# Shaping a minibinder against a bacterial NAD(P)H oxidoreductase

The target, a bacterial NAD(P)H oxidoreductase: MNVLVVFDHPRRKSLSGAVLEQFVLGLEESGNTPEIADLHAERFDPRMPVEDEPNLSGGAQSYTEAVQREQARVERNDAVAFIFPVWWWSLPATTKGWIDRVWNADWAYGKQKLTLDRALLVGLAATGSASFKKRGYTTAMETQLVVGVMNFCGITNARLELLHDTLEGDDERQALLVKARALGRTFAD

The starting design, a 66-residue minibinder: GFNFSGYTPEEAAERKAELLKYKRLSKAYLQATIDDPDEDTGGRSPAELKASLAKVEAAIRELEAM

Backbone model:
């Protein structure tokens, strides 16, 4: 599959960047073709400008060149994966703003629909799995992102993978990287 | 179809359980959207929603039989 990998971290040299590298290797091992959208390196502006607001008057939608470029990036791929740090129990601002601006009226839903076969959200969380689940944060992210965004836009093959315990020692770091590569290898299964 | 060749029995069971979890979330969303005439469909017709639901239900039946 052609897979758009949306990456969100201020630094490519980071644990998130190492997870990206391993995920991409796993994708390639299974015969997929990754395309990386490094939102910070590309300086994607997450702020919704007036020009990208949905036209509620029923006229044609016209978006900025930046949004059109990202929409073309989505259209040339068969699937999408997101790799991000979990900040404040959700997406970071740059990933959220990318969805806000790019996945909008009469392109992602309404007159036109997304044709992506599947979506995977890979979140890196410092908080442990048991605590995250007990607080209801896992369910909240699943409802908001998997159901509310992906399923609403017509992607019924969507899931969230949380990589927990990201601030631990070297053994825990290696386990996360092994998992990241396995997620890439099994992405199209 | 689903392909678990090369998985250990434990890996296949975990993968099956994960797939079922998210397929059931998608089914519940599609069923709720079909059942409520005031629900925002995201521009999908009743026929498109029912076709998506049928695909998700078939996937659930396949996974449950594995």
């Amino acid at each position: 599959m052609n897979v758009l990998v949306v990456f969100d971290h201020p630094r490519r040299k980071s644990l998130s960047g190492a997870v990206l590298e391993q995920f991409v290797l796993g994708l390639e091992e299974s015969g997929n073709t990754p395309e990386i959208a490094d939102l910070h390196a590309e300086r994607f502006d997450p702020r919704m400008p007036v020009e990208d607001e949905p036209n509620l008057s029923g006229g044609a939608q016209s978006y900025t060149e930046a949004v059109q470029r990202e929409q073309a990036r989505v259209e040339r791929n068969d699937a999408v994966a997101f790799i991000f740090p979990v900040w404040w129990w959700s997406l970071p601002a740059t990933t959220k703003g990318w969805i806000d601006r790019v996945w909008n009226a009469d392109w992602a839903y309404g007159k036109q629909k997304l044709t992506l076969d599947r979506a995977l959200l890979v979140g890196l969380a410092a908080t442990g799995s048991a605590s995250f689940k007990k607080r209801g944060y896992t369910t909240a992210m699943e409802t908001q992102l998997v159901v509310g965004v992906m399923n609403f836009c017509g992607i019924t093959n969507a899931r969230l993978e949380l990589l927990h315990d990201t601030l631990e020692g070297d053994d825990e770091r290696q386990a996360l990287l092994v998992k990241a590569r396995a997620l890439g290898r099994t992405f199209a299964d | 179809g689903f392909n678990f060749s090369g998985y250990t029995p434990e890996e296949a069971a975990e993968r099956k359980a994960e797939l079922l979890k998210y397929k059931r979330l998608s089914k519940a969303y599609l069923q709720a959207t079909i059942d409520d005439p005031d629900e925002d469909t995201g521009g999908r017709s009743p026929a498109e929603l029912k076709a998506s639901l049928a695909k998700v239900e078939a996937a659930i039946r396949e996974l449950e039989a594995m």

The site on the target combined a helical surface carrying Glu142, Val146, Val147 and Phe152 with a strand running from Ala158 to Glu161. Gly110 and Lys113 contributed from a loop, and Thr186 and Asp189 from the end of the chain. The binder met this surface with helix 1, the loop before it, the loop connecting its helices, and part of helix 2. Throughout, residues numbered above 100 belong to the target and the rest to the binder.

Each trial altered the parent sequence, meaning the best design up to that point. All structures and binding effects were computed, and none was measured.

## Helix 1 and the connecting loop

Trial 1 paired Tyr7→Asn with Tyr29→Thr and was predicted to diminish binding sharply. Tyr7, in the opening loop, had hydrogen-bonded to target Asp189, while Tyr29 on helix 1 had rested against Val147, Asn151 and Phe152. No reliable complex emerged, possibly because the shorter side chains could not reach these partners.

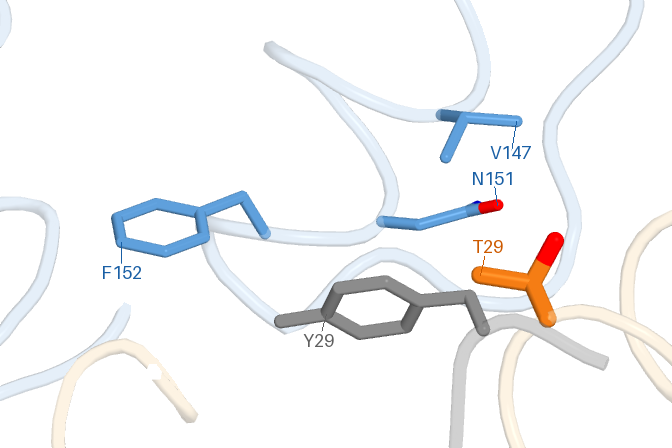
Tyr29→Thr beside target Val147, Asn151 and Phe152, with the old side chain in gray, the new one in orange and target residues in blue. Dashes in these pictures mark polar contacts in a single prediction; the discussion ignores those that don't recur across predictions.

In trial 2, Gly42→Ile and Arg44→Tyr greatly diminished predicted binding. In the connecting loop, Gly42 had shared a backbone hydrogen bond with target Gly110, and Arg44 had lain against Lys113 while bonding to the backbone of Asn151 and Phe152. The variant's placement was uncertain. Branched isoleucine may have resisted a loop shape that glycine allowed.

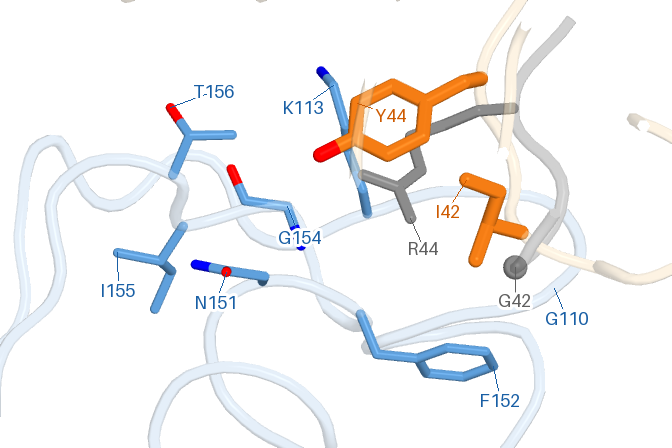
Arg44→Tyr and Gly42→Ile near target Gly110, Lys113, Asn151 and Phe152.

Lys21→Tyr and Leu30→Ser, in trial 3, were predicted to diminish binding severely. On helix 1, Lys21 had formed a salt bridge with target Glu142, whereas Leu30 had only grazed Thr156. Losing the charge pair was a plausible cause, though there was no dependable structure to inspect.

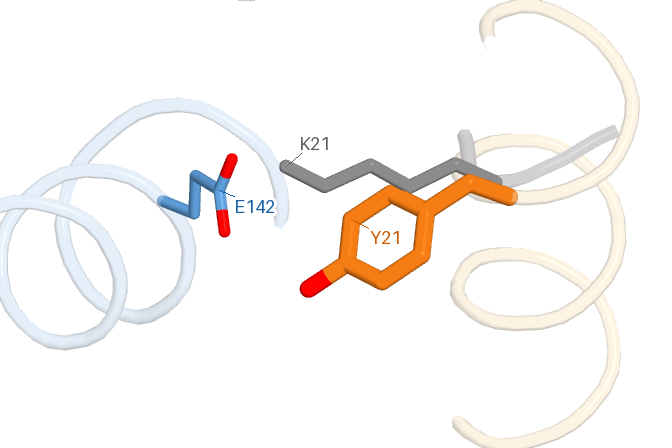
Lys21→Tyr near target Glu142, with the variant overlaid on the parent's pose.

## Around target Arg159 and Phe152

Trial 4 introduced Leu19→Asp and Lys50→Arg, which were predicted to boost binding. Leu19 on helix 1 had made no lasting target contact, but Asp19 brushed Arg159. Position 50 on helix 2 stayed out of the interface. Elsewhere, Tyr7 settled against Thr186 and Glu18 stopped packing against Arg159. Extra negative charge near that arginine may have helped, although neither change was tested alone. Both were carried forward in the new parent sequence.

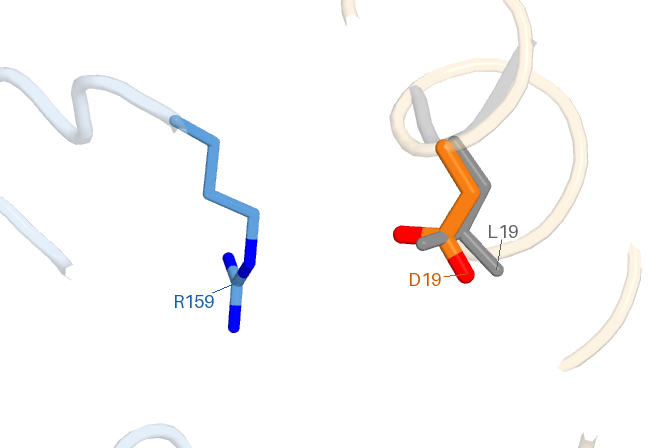
Leu19→Asp beside target Arg159.

Asp40→Tyr and Glu48→Ile diminished predicted binding in trial 5. The new tyrosine in the connecting loop kept Asp40's contact with target Phe152 and also reached Tyr109. On helix 2, however, isoleucine gave up Glu48's salt bridge to Lys113, a loss that may have outweighed the added packing.

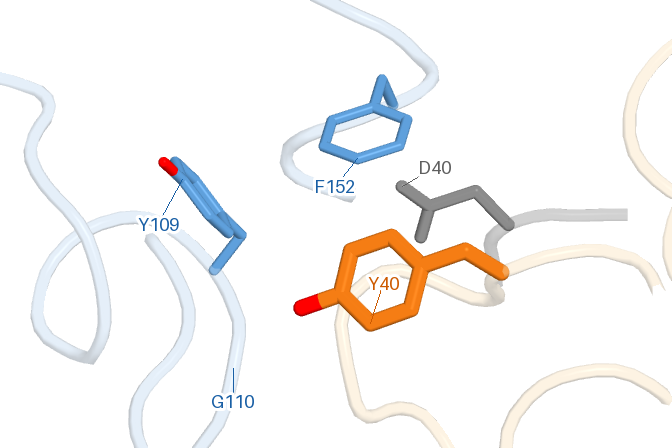
Asp40→Tyr with target Tyr109, Gly110 and Phe152.

Trial 6, Asp19→Gln with Met66→Leu, was predicted to diminish binding. Glutamine skimmed target Arg159 just as aspartate had, and the binder's terminal residue had no stable contact in either form. The contacts did not explain the drop, but it fitted a longer-range attraction between Asp19 and Arg159.

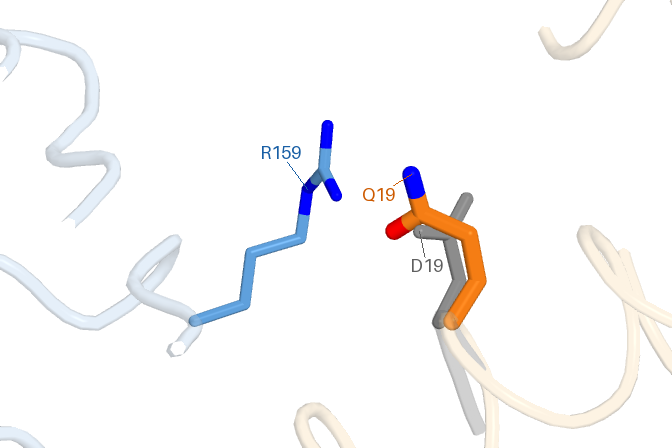
Asp19→Gln beside target Arg159.

With Glu18→Thr and Leu30→Val, trial 7 left predicted binding about the same, and the parent sequence was retained. On helix 1, threonine lost Glu18's salt bridge to target Arg159 but also removed a negative charge close to Glu161, so the effects may have cancelled. Valine gave up only a faint contact with Thr156.

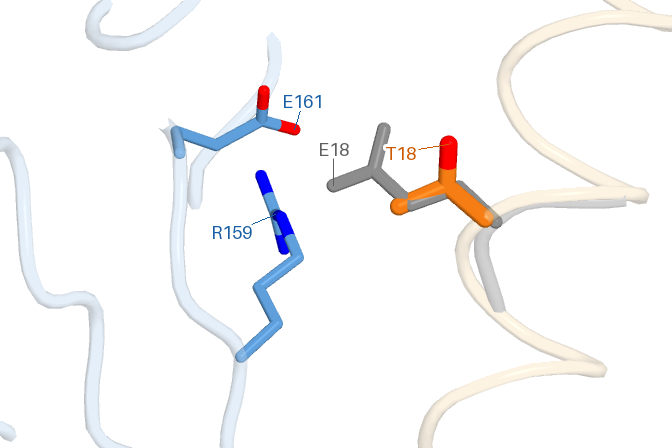
Glu18→Thr with target Arg159 and Glu161.

Tyr22→Lys and Ser26→Thr came together in trial 8 and were predicted to diminish binding greatly. From helix 1, Tyr22 had nestled among target Glu142, Val146, Arg159 and Leu160, hydrogen-bonding to Glu142 and the Leu160 backbone. Ser26 had only lightly met Asn151 and Thr156. The variant could not be placed reliably, perhaps because lysine offered neither the ring nor the hydroxyl.

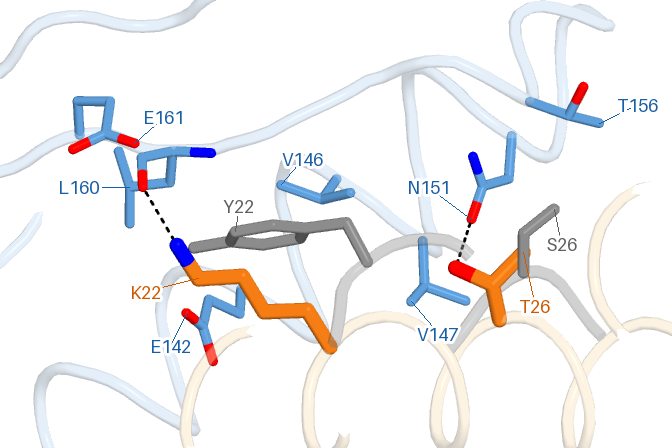
Tyr22→Lys and Ser26→Thr near target Glu142, Val146, Asn151, Thr156 and Leu160.

## Contacts with the target's backbone

Trial 9 combined Gly42→Met with Arg44→Tyr and was predicted to diminish binding. Met42 kept the backbone bond to target Gly110 and leaned on Tyr109 and Phe152, while Asp40 lost its own contact with Phe152. Tyr44 stayed against Lys113, its hydrogen bonds now going to the backbone of Phe152, Cys153 and Gly154. Methionine may have displaced Asp40, but the contacts gave no clear explanation.

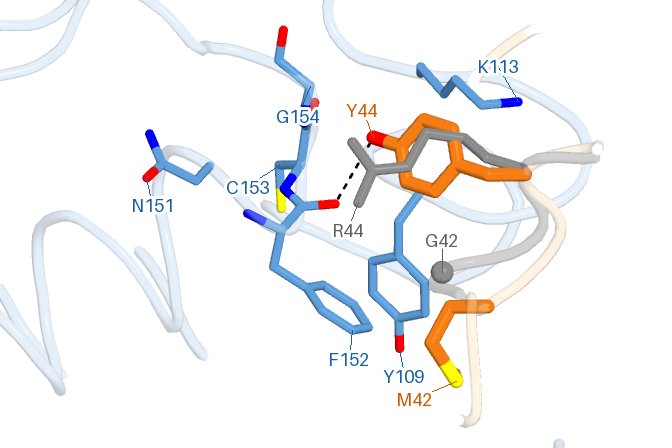
Arg44→Tyr and Gly42→Met near target Tyr109, Lys113, Phe152, Cys153 and Gly154.

In trial 10, Arg15→Gln and Asp40→Asn sharply diminished predicted binding. Despite lying near the like charge of target Arg159, Arg15 on helix 1 had hydrogen-bonded to the backbone of Thr186 and Asp189. Glutamine lost those bonds, while Asn40 still met Phe152. The salt bridge to Arg159 passed from Glu18 to Asp19, and Val56 left Thr156. Arginine's reach may have mattered more than its repulsion.

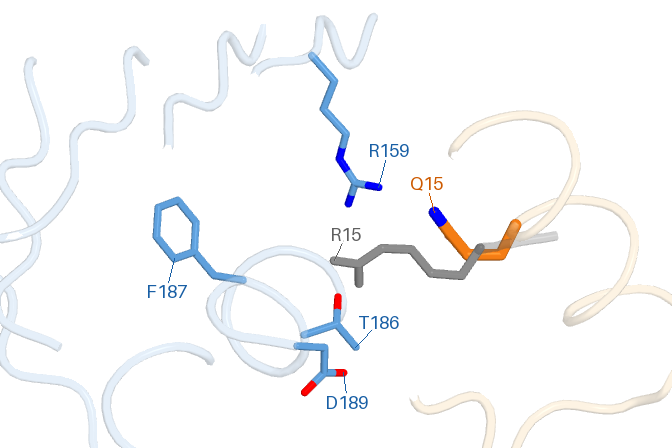
Arg15→Gln with target Arg159, Thr186, Phe187 and Asp189.

Arg15→Tyr and Tyr29→Asp, in trial 11, were predicted to diminish binding severely. No trustworthy complex was found. The changes removed the arginine that had bonded to the target's chain end and put a charge where a ring had covered Val147 and Phe152. Either could have been costly.

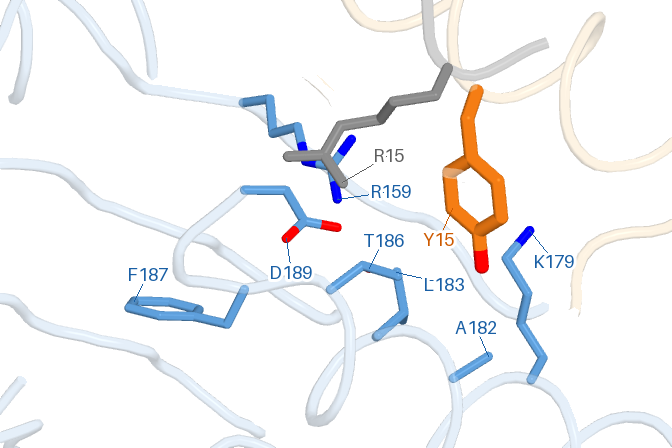
Arg15→Tyr near target Arg159, Leu183, Thr186 and Asp189.

Trial 12 tested Asp19→Pro and Gly43→Met, which greatly diminished predicted binding. Asp19 had only grazed target Arg159, and Gly43 had done likewise with Gly110 and Lys113. The variant had no well-defined placement, and the cause may have lain in the binder's own shape: proline disrupts helices, and replacing glycine restricts loops.

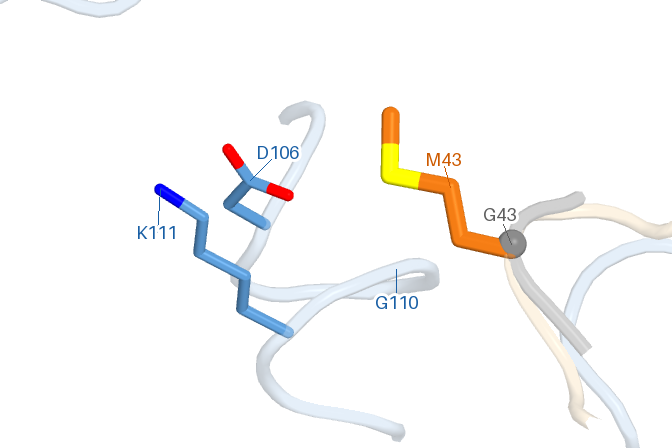
Gly43→Met with target Asp106, Gly110 and Lys111.

## The surface from target Glu142 to Thr156

Tyr22→Leu and Leu25→Thr were predicted to diminish binding steeply in trial 13. Leu22 still touched target Glu142, Val146 and Arg159 but lost tyrosine's hydrogen bonds and its packing against Leu160. Position 25 remained marginal. The binder shifted, bringing Asn3 onto Thr186 and Asp189, while Tyr7 left Thr186 and Glu18 lost its salt bridge. Hydrophobic contact alone appeared insufficient at position 22.

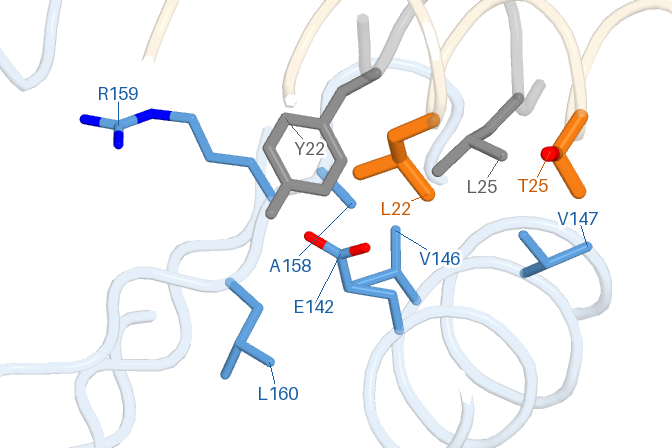
Tyr22→Leu and Leu25→Thr near target Glu142, Val146, Val147, Arg159 and Leu160.

Trial 14 brought Lys21→Val and Gly42→Ser, and predicted binding was greatly diminished. Valine could not replace the salt bridge to target Glu142, and serine may have strained the loop where glycine had bonded to Gly110. Without a reliable complex, both explanations remained tentative.

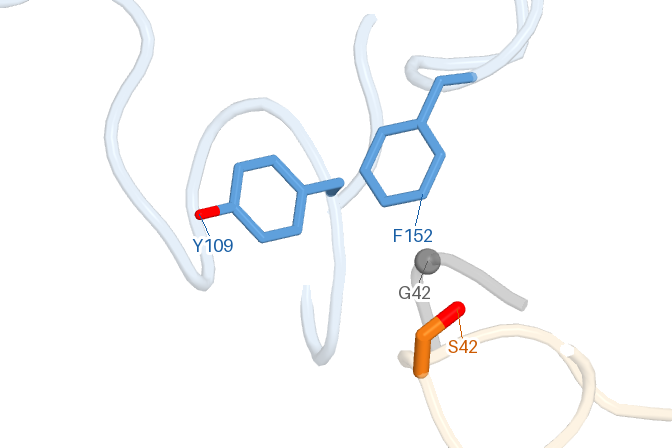
Gly42→Ser near target Tyr109 and Phe152, with the variant overlaid on the parent's pose.

In trial 15, Asp19→Val and Val56→Ile were predicted to diminish binding sharply. Val56 on helix 2 had sat against target Thr156, where isoleucine may have been too bulky, and position 19 lost its charge near Arg159. The modelled arrangement was too uncertain to show what had happened.

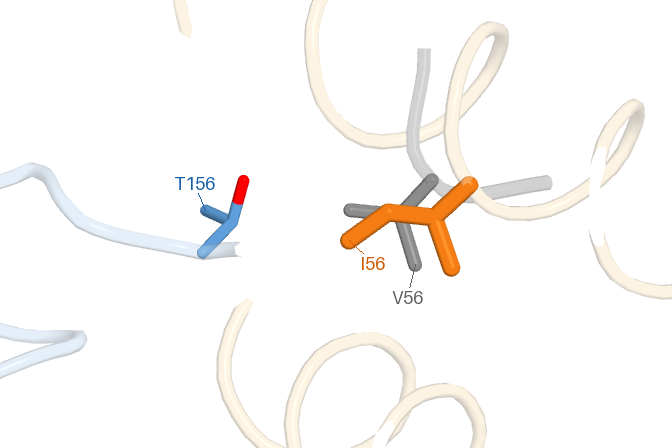
Val56→Ile beside target Thr156.

## The Lys113 patch and the target's strand

Trial 16 paired Lys23→Ala with Arg44→Phe and was predicted to boost binding. On helix 1, alanine shed only glancing contacts with target Thr156 and Asn157. Phe44 gave up arginine's hydrogen bonds but lay against Lys113, Cys153 and Gly154, and the Gly43 backbone gained a hydrogen bond to Lys113. A flat ring may have suited this patch, since the earlier tyrosine had always come with the loss of Gly42. Neither change was isolated, and both entered the parent sequence.

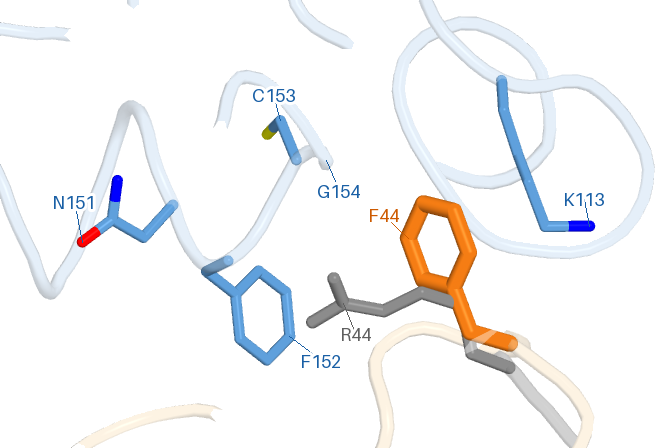
Arg44→Phe with target Lys113, Asn151, Phe152, Cys153 and Gly154.

Glu18→Tyr and Phe44→Leu diminished predicted binding in trial 17. Tyr18 traded its position's salt bridge for packing against target Arg159 and hydrogen bonds to Glu161 and the Leu160 backbone. Asp19 took over the bridge, and Leu25 closed onto Glu142. Leu44, however, touched only Lys113, and the Gly43 hydrogen bond vanished, suggesting that the loop lost more than the helix gained.

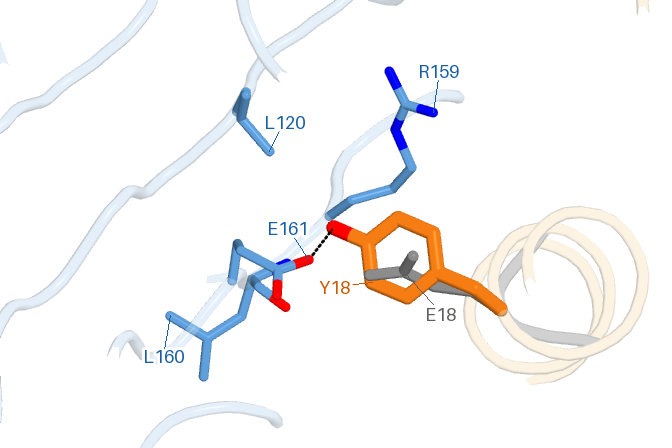
Glu18→Tyr with target Leu120, Arg159, Leu160 and Glu161.

Trial 18, Glu18→Leu with Tyr22→Leu, was predicted to diminish binding severely. The leucines could supply neither the salt bridge to target Arg159 nor the hydrogen bonds to Glu142 and Leu160, and no convincing complex formed. Because trial 7 had tolerated losing Glu18, the missing tyrosine seemed the likelier cause.

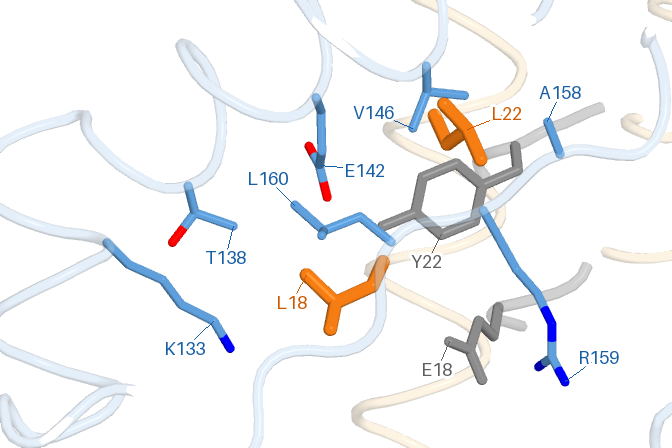
Tyr22→Leu and Glu18→Leu near target Glu142, Val146, Ala158, Arg159 and Leu160.

## The whole interface

The best design overall carried Leu19→Asp, Lys23→Ala, Arg44→Phe and Lys50→Arg. Together they were predicted to boost binding greatly over the start, with a confidently modelled interface.

Its sequence: GFNFSGYTPEEAAERKAEDLKYARLSKAYLQATIDDPDEDTGGFSPAELRASLAKVEAAIRELEAM

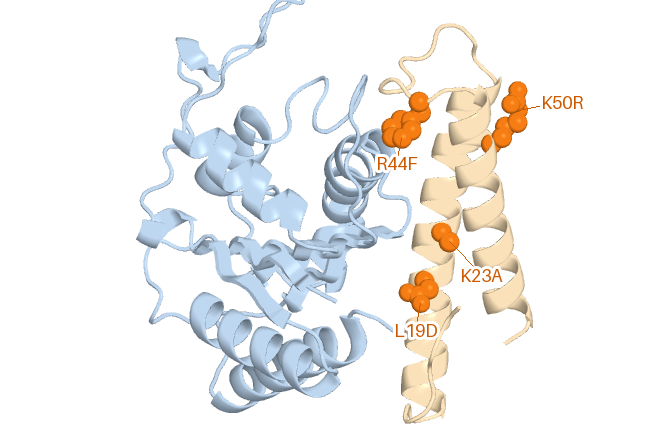
The whole final complex, with the target in pale blue, the binder in pale orange and side chains that differ from the start as orange spheres.

On helix 1, the predictions favored Tyr22 for both packing and hydrogen bonding between target Glu142 and Leu160, an aromatic Tyr29 over Val147 and Phe152, and a positive Lys21 opposite Glu142. They also favored an acidic residue at position 19 near Arg159, with Arg15 and Tyr7 hydrogen-bonding to the target's chain end. In the connecting loop, the preferred combination was Asp40, glycines at 42 and 43, and phenylalanine at 44. On helix 2, it was an acidic Glu48 facing Lys113 and a compact Val56 against Thr156.

Because changes came in pairs, these preferences remained inferences. The predictions argued against replacing the interface tyrosines with nonaromatic residues, adding side chains to the loop glycines, putting proline in helix 1, or removing the charged partners of target Glu142 and Lys113, even where other contacts appeared in return.